Biochemist: Which surface does this minibinder cover on its target, a winged helix-turn-helix domain-containing protein from Enterobacterales?

Target: MNLDKRIKIRNLDVLTPAGEKFRLRWKEYQILSLLVARSPELVTRTEIIENIWKGTYCSDSTINQTIKSIRQKISDGEHTLIRTIPRLGYKVENQAVFHFIWLC

Starting binder: DDEEEEEIEKIAKIIVEKLLKLGKDKAKTFIPKLAISVDEKDFELFEKIMNKASKLYKEKLKEEENQ

The two are predicted to dock like this:
Amino acid sequence: MNLDKRIKIRNLDVLTPAGEKFRLRWKEYQILSLLVARSPELVTRTEIIENIWKGTYCSDSTINQTIKSIRQKISDGEHTLIRTIPRLGYKVENQAVFHFIWLC
Amino acid sequence: DDEEEEEIEKIAKIIVEKLLKLGKDKAKTFIPKLAISVDEKDFELFEKIMNKASKLYKEKLKEEENQ
Repeated sequence: MNLDKRIKIRNLDVLTPAGEKFRLRWKEYQILSLLVARSPELVTRTEIIENIWKGTYCSDSTINQTIKSIRQKISDGEHTLIRTIPRLGYKVENQAVFHFIWLC
Repeated sequence: DDEEEEEIEKIAKIIVEKLLKLGKDKAKTFIPKLAISVDEKDFELFEKIMNKASKLYKEKLKEEENQ
């Protein structure tokens, strides 16, 4: 992976290769972190709810909107960075695209 | 106040020791994995701990380079 093509996530701030900057909400960060940590494996909707909503109810619409928001912030309009597996969940096939940094 | 800062430093040191043991490759993914388990209400405490840990980790790496 070319280093210039990675998506940088510094704390909650996303910097895309095109130079766009966005701030993730906490649940958006947590979901992206889970998908990347499990990459390239499928993460089911049930797993997302159990890990992120910790047993409280979360509608499919809420998950869909959260994934949509993440995709917008990482410039994933083609749905190639986060793939939808119909009726099952989501996955990140290539974790190397993401570079997480937690610095002061 | 003083008890909170002592606890923050204690947890931060534990995180730093884990980061040093994991090595560069695994250390990069450790913090995102920790974040998965942190409720939104605890975000500010998590941020304080990780900022302290990041500072201590950088200092520890400098010390090891000088040895």

Structural biologist: A largely helical patch, including target W26, Y29, Q30, S33, L34 and A37, along with F100 and W102 near the end of the chain. The binder covers it with helices 2 and 3 and the loop between them. All structures here are modeled, so every effect on binding is a prediction.

Biochemist: What about K33D, S37Q, E47A and S54D together? Binder K33 rests on target A37, while the others graze the target: S37 at K54, E47 at W102, and S54 at W102 through C104.

Structural biologist: Predicted affinity falls sharply, and no reliable complex emerges. Aspartates may be unwelcome beside nonpolar groups, but no substitution can be singled out.

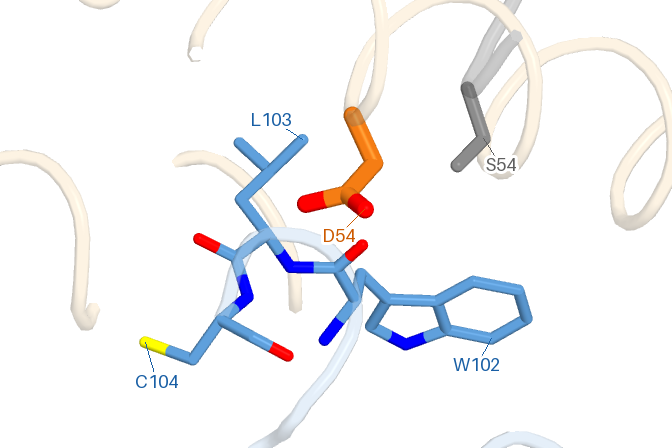
Binder S54D near target W102, L103 and C104, with the old side chain gray, the new one orange and target residues blue. In every panel, a dashed line is a polar contact in that particular model; the description keeps to bonds found in a majority of the models.

Biochemist: And A35L alone? The alanine touches target W26 and Y29, and its backbone hydrogen-bonds to target Q30.

Structural biologist: It ranks far worse, with no dependable placement. Leucine may be too bulky as this particular design sits, though there are no contacts to confirm that.

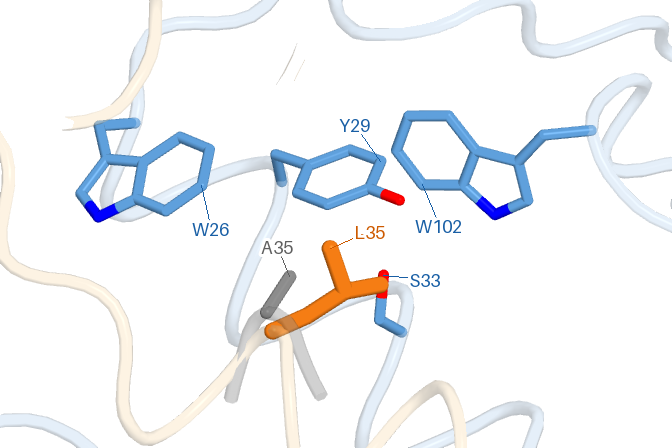
Binder A35L with target W26, Y29, S33 and W102.

Biochemist: How does F43A fare? That helix 3 phenylalanine lies against target L12 and W26.

Structural biologist: Predicted affinity rises, making this the current lead. Alanine keeps the W26 contact, and binder E47 now reaches target N11 and L12. Binder P32 gains target W102, which binder F46 and M50 lose, and binder A35 leaves target W26. Removing the ring probably lets the binder settle differently.

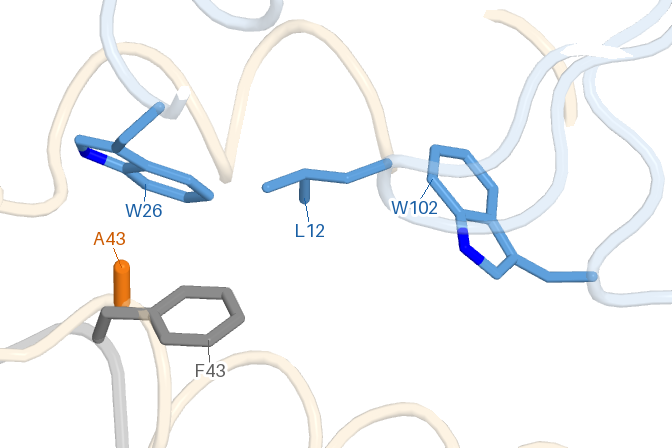
Binder F43A with target L12, W26 and W102.

Biochemist: On that lead, take I31L, I36V, L45F and E47K. I31 touches target W102 and L103, I36 touches target L34 and N51, and L45 has no lasting partner. E47 also forms a salt bridge with target R23.

Structural biologist: The calculation strongly disfavors it. Binder L31 loses target L103, and K47 merely grazes target L12, although V36 adds target Q30 and S33. Replacing the salt bridge with like charges is one plausible cost.

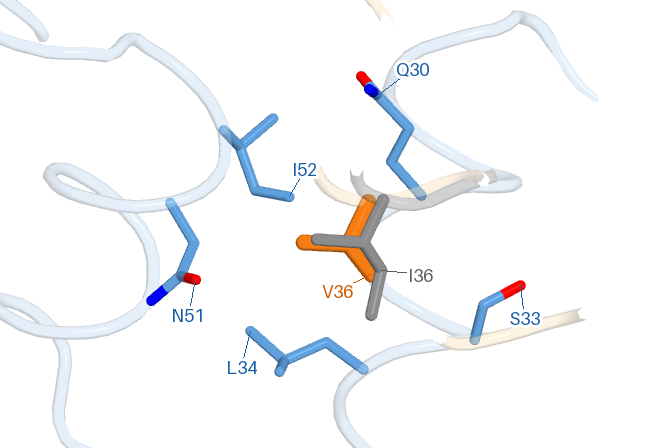
Binder I36V with target Q30, S33, L34 and N51.

Biochemist: What of K28E, P32S, I36L and F46A? K28 makes no regular contact, P32 meets target S33 and W102, I36 meets target L34 and N51, and F46 meets target W26.

Structural biologist: This is predicted to weaken binding greatly, and the binding mode is uncertain. Shrinking binder 32 and 46 could strip cover from both target tryptophans.

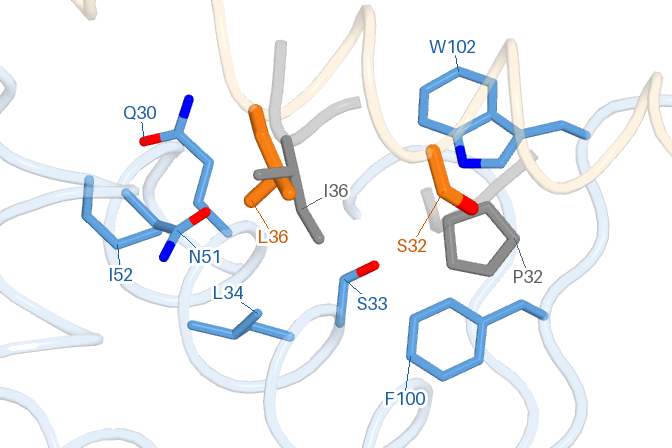
Binder I36L and P32S near target S33, L34, N51 and W102.

Biochemist: Suppose we take just E47D, shortening the side chain that touches target N11, L12 and R23?

Structural biologist: It ranks worse. Aspartate keeps the salt bridge and hydrogen-bonds to N11, but no longer lies against L12, and binder P32 loses target W102. Reach seems to matter beyond charge.

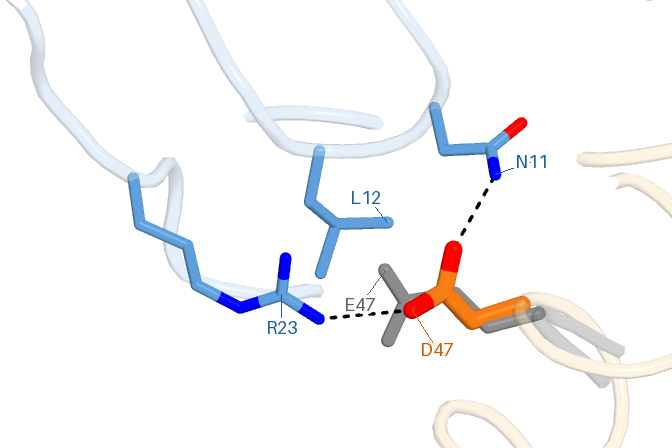
Binder E47D with target N11, L12 and R23.

Biochemist: Consider A35V, I36K, E40W and E47R. A35 contacts target Y29 and Q30, and I36 target L34 and N51. E40 lies on target W26 and pairs with target K27, as E47 does with target R23.

Structural biologist: Predicted affinity falls steeply, leaving no trustworthy pose. Both salt-bridging glutamates go and a charge arrives beside target L34; any of these might contribute.

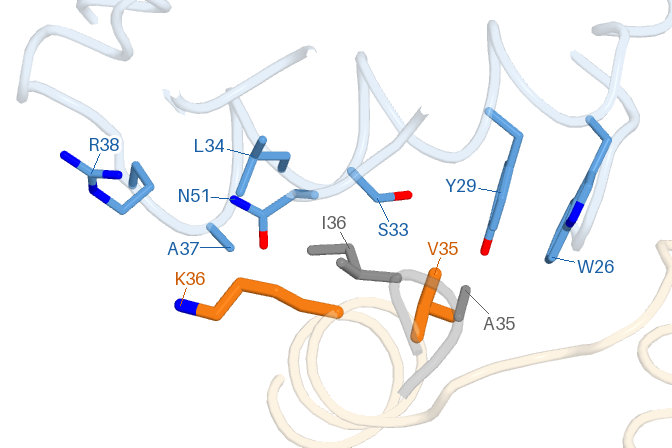
Binder I36K and A35V near target W26, Y29, L34 and N51.

Biochemist: And L19Q, I31L, A43N and E47D? L19, in helix 1, joins I31 on target L103. I31 also touches target W102, A43 target W26, and E47 target N11, L12 and R23.

Structural biologist: That mutant ranks far worse and cannot be placed reliably. E47D is already unfavorable alone, and polar groups at binder 19 and 43 may suit their nonpolar neighbors poorly.

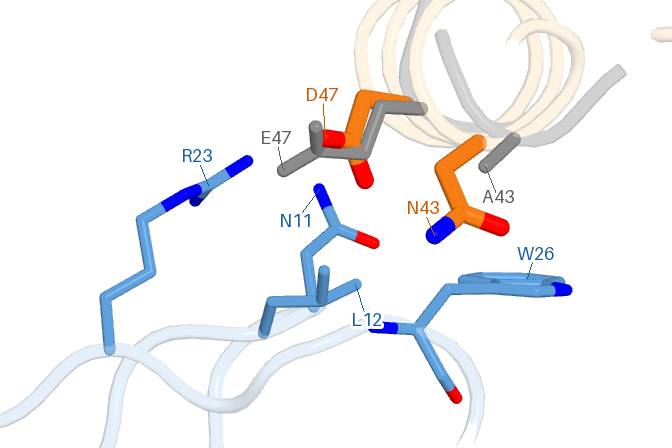
Binder A43N and E47D, overlaid on the earlier design's pose, with target N11, L12, R23 and W26.

Biochemist: What does E47R do by itself, replacing the glutamate that meets target N11, L12 and R23?

Structural biologist: The calculation disfavors it. Arginine only brushes N11, perhaps repelled by R23. Binder A35 regains target W26, but binder I31 loses target L103, and P32 loses target S33 and W102.

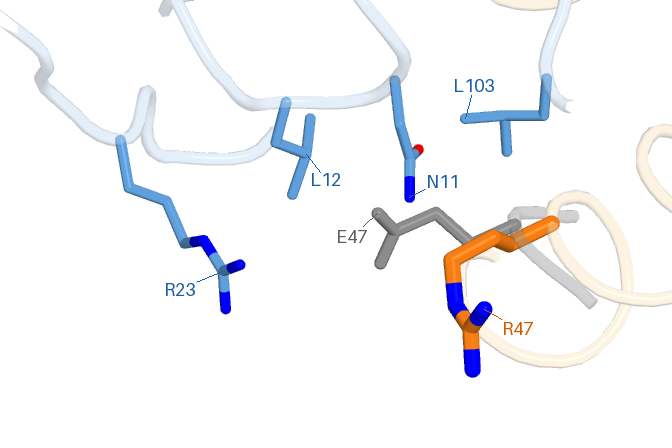
Binder E47R with target N11, L12, R23 and L103.

Biochemist: Next, V38Y, A43M, E47Q and K58W. The loop's V38 lies on target W26, with backbone hydrogen bonds to it and target Q30. A43 also touches W26, E47 holds target N11, L12 and R23, and K58 grazes target C104.

Structural biologist: Together they are predicted to weaken binding considerably. Binder Y38 keeps the hydrogen bonds but not the packing, Q47 only skims its partners, and W58 finds none. Binder M43 reaches target L12, which apparently cannot compensate.

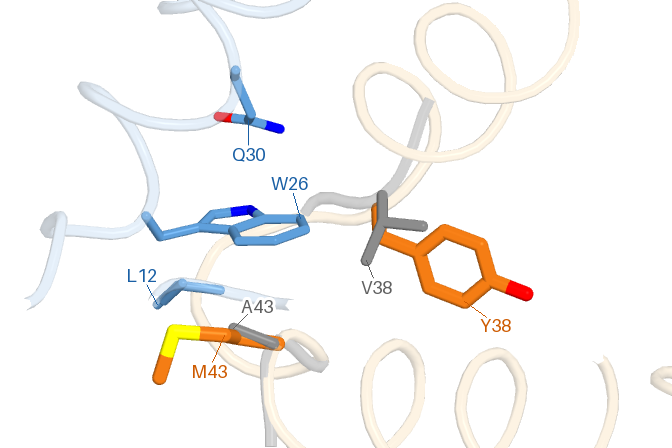
Binder V38Y and A43M with target L12, W26 and Q30.

Biochemist: How about L19R, I36H, E47F and K58M? L19 touches target L103, I36 target L34 and N51, and E47 target N11, L12 and R23. K58 is barely on target C104.

Structural biologist: Predicted affinity falls. Binder F47 spreads across target N11, L12, W26 and Y29, while H36 trades target N51 for a backbone hydrogen bond to target K54. Binder R19 and M58 hold no steady contact. Losses elsewhere may outweigh whatever the ring offers.

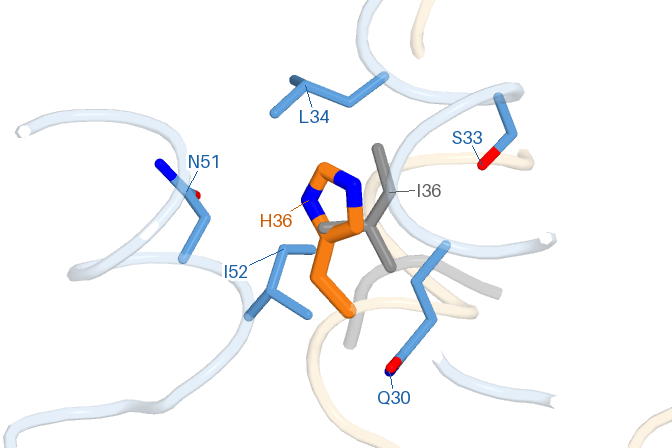
Binder I36H with target Q30, S33, L34 and N51.

Biochemist: Take P32D, A35D, V38Q and E47L. P32 contacts target S33 and W102, A35 target Y29 and Q30, V38 target W26 and Q30, and E47 target N11, L12 and R23.

Structural biologist: It is heavily disfavored by the calculation, with no convincing docked arrangement. Stripping water from two aspartates against aromatic rings could be costly.

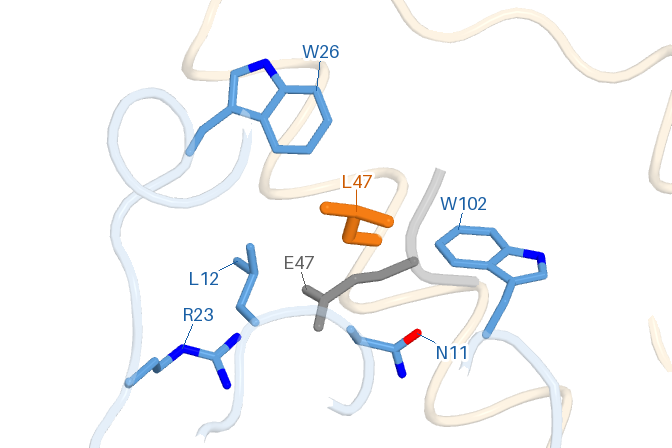
Binder E47L with target N11, L12, R23 and W26.

Biochemist: And K28L, K33W, A35P and E47D? Neither lysine has a steady partner in the lead. A35 meets target Y29 and Q30, and E47 target N11, L12 and R23.

Structural biologist: The ranking is far worse, and the complex stays undefined. Besides carrying E47D, the mutant has a new proline that may distort helix 2 where its backbone bonds to Q30.

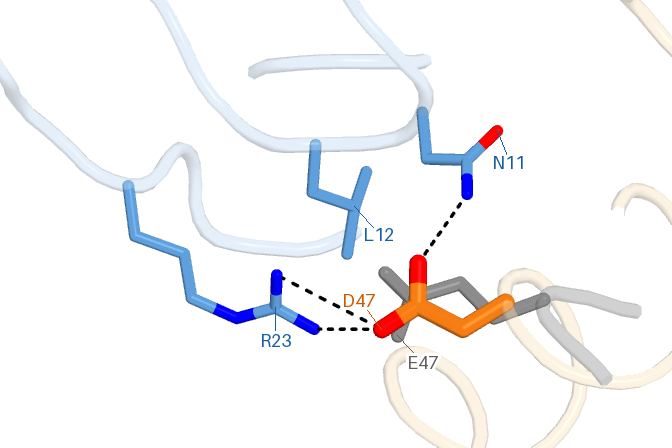
Binder E47D with target N11, L12 and R23.

Biochemist: What about pairing I36L with E47F? The isoleucine sits on target L34 and N51, the glutamate on target N11, L12 and R23.

Structural biologist: The pair is predicted to strengthen binding and becomes the current lead. Binder F47 covers target N11, L12, W26 and Y29. Binder L36 keeps target N51, loses L34 and adds a backbone hydrogen bond to target K54. Burying the ring may repay the lost salt bridge, but the credit cannot be divided. Both substitutions also occur in poorer mutants, so context matters.

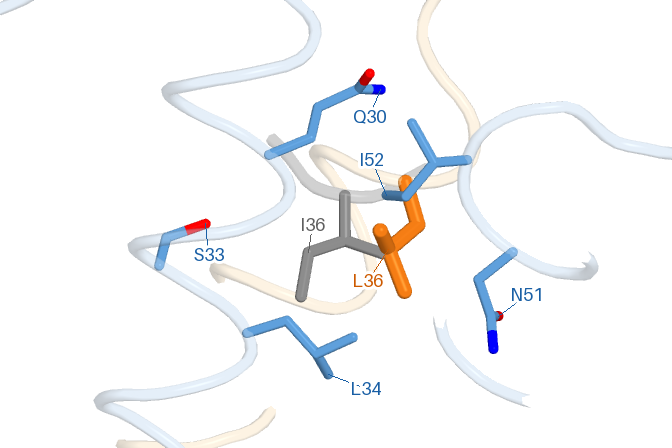
Binder I36L with target Q30, S33, L34 and N51.

Biochemist: From there, D39P and L45I? D39, in the loop, just brushes target W26, and L45 has no stable target contact.

Structural biologist: Predicted affinity is essentially unchanged, so the lead stays. The contacts are much as before, suggesting both positions are peripheral.

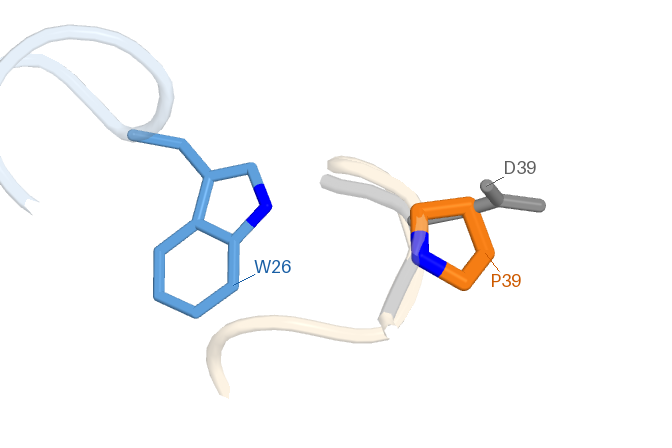
Binder D39P with target W26.

Biochemist: Now A35L, V38L, S54M and K55G. A35 and V38 both contact target W26 and Q30, S54 lies on target W102, and K55 on target C104.

Structural biologist: It ranks about level and is not carried forward. Binder L35 lies against target Y29, Q30 and S33, and M54 retains target W102. Binder L38 keeps only its backbone bonds, and G55 loses contact. Gains and losses may cancel. Leucine at 35 is tolerated here, unlike in the starting design, so its fit seems to depend on the other residues.

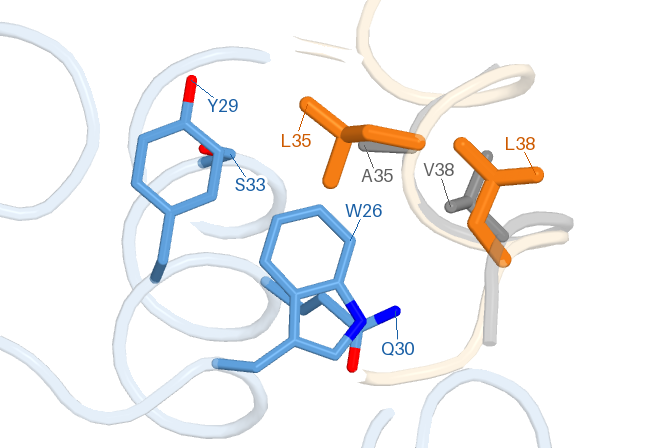
Binder A35L and V38L with target W26, Y29, Q30 and S33.

Biochemist: What happens with S37D, V38G, A43R and F47G? S37 grazes target K54, V38 and A43 touch target W26, and F47 spans target N11, L12, W26 and Y29.

Structural biologist: There is a large fall in predicted affinity, and no credible pose. The glycines remove side chains covering W26 and may loosen the binder's fold, while arginine could crowd the site.

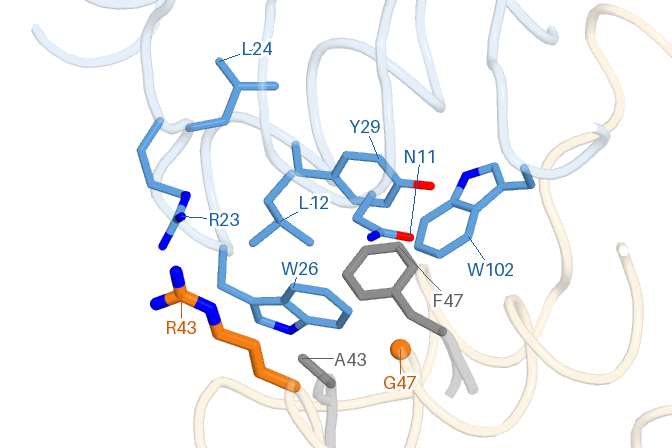
Binder F47G and A43R near target N11, L12, W26 and Y29.

Biochemist: And K24P, P32L, K33L and N51E? Neither lysine has a lasting contact. P32 touches target S33 and A37, and binder N51 rests on target L103 and hydrogen-bonds to its backbone.

Structural biologist: The calculation strongly favors this mutant, which becomes the current lead. Binder L32 reaches target S33, V36, A37, F100 and L103, and binder L33 covers target A37. Binder L36 adds target Q30 and L34, while P24 and E51 have no steady partners. Filling that nonpolar patch is the likeliest explanation, though none of the four is isolated.

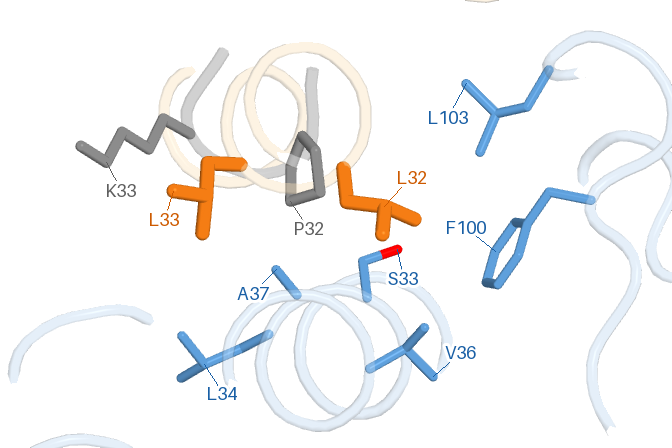
Binder P32L and K33L near target S33, V36, A37, F100 and L103.

Biochemist: Which design is best overall?

Structural biologist: That one, which ranks far better than the start and has a confidently predicted interface. It carries K24P, P32L, K33L, I36L, F43A, E47F and N51E.

Final binder: DDEEEEEIEKIAKIIVEKLLKLGPDKAKTFILLLALSVDEKDAELFFKIMEKASKLYKEKLKEEENQ

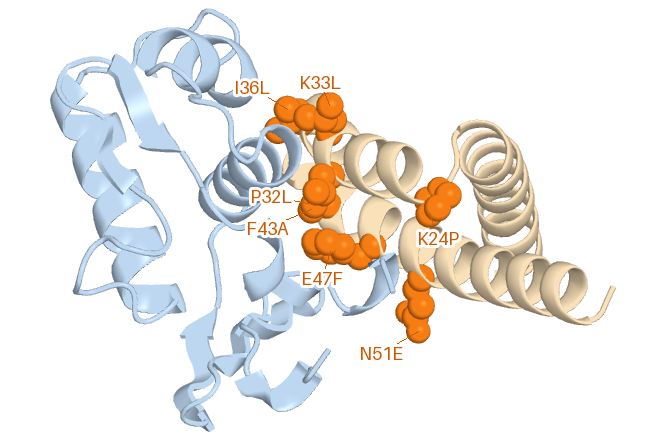
The final complex, with the target pale blue, the binder pale orange and side chains that differ from the start as orange spheres.

Biochemist: So what does this target want from a binder?

Structural biologist: The predictions favor broad nonpolar cover. On binder helix 2, that means isoleucine at 31 against target W102 and L103, leucines at 32 and 33 around target A37, and leucine at 36 by target L34 and N51. Binder A35 and V38 supply backbone hydrogen bonds to target Q30, and V38, E40 and F46 surround target W26. On helix 3, they favor a small residue at 43 and phenylalanine at 47, with binder M50 and S54 on target W102.

They argue against aspartate or arginine at binder 47, and against bulk at 35 unless the surroundings accommodate it. Charges at 32, 35 or 36 and glycines at 38 and 47 also look best avoided, though that evidence comes only from combined substitutions.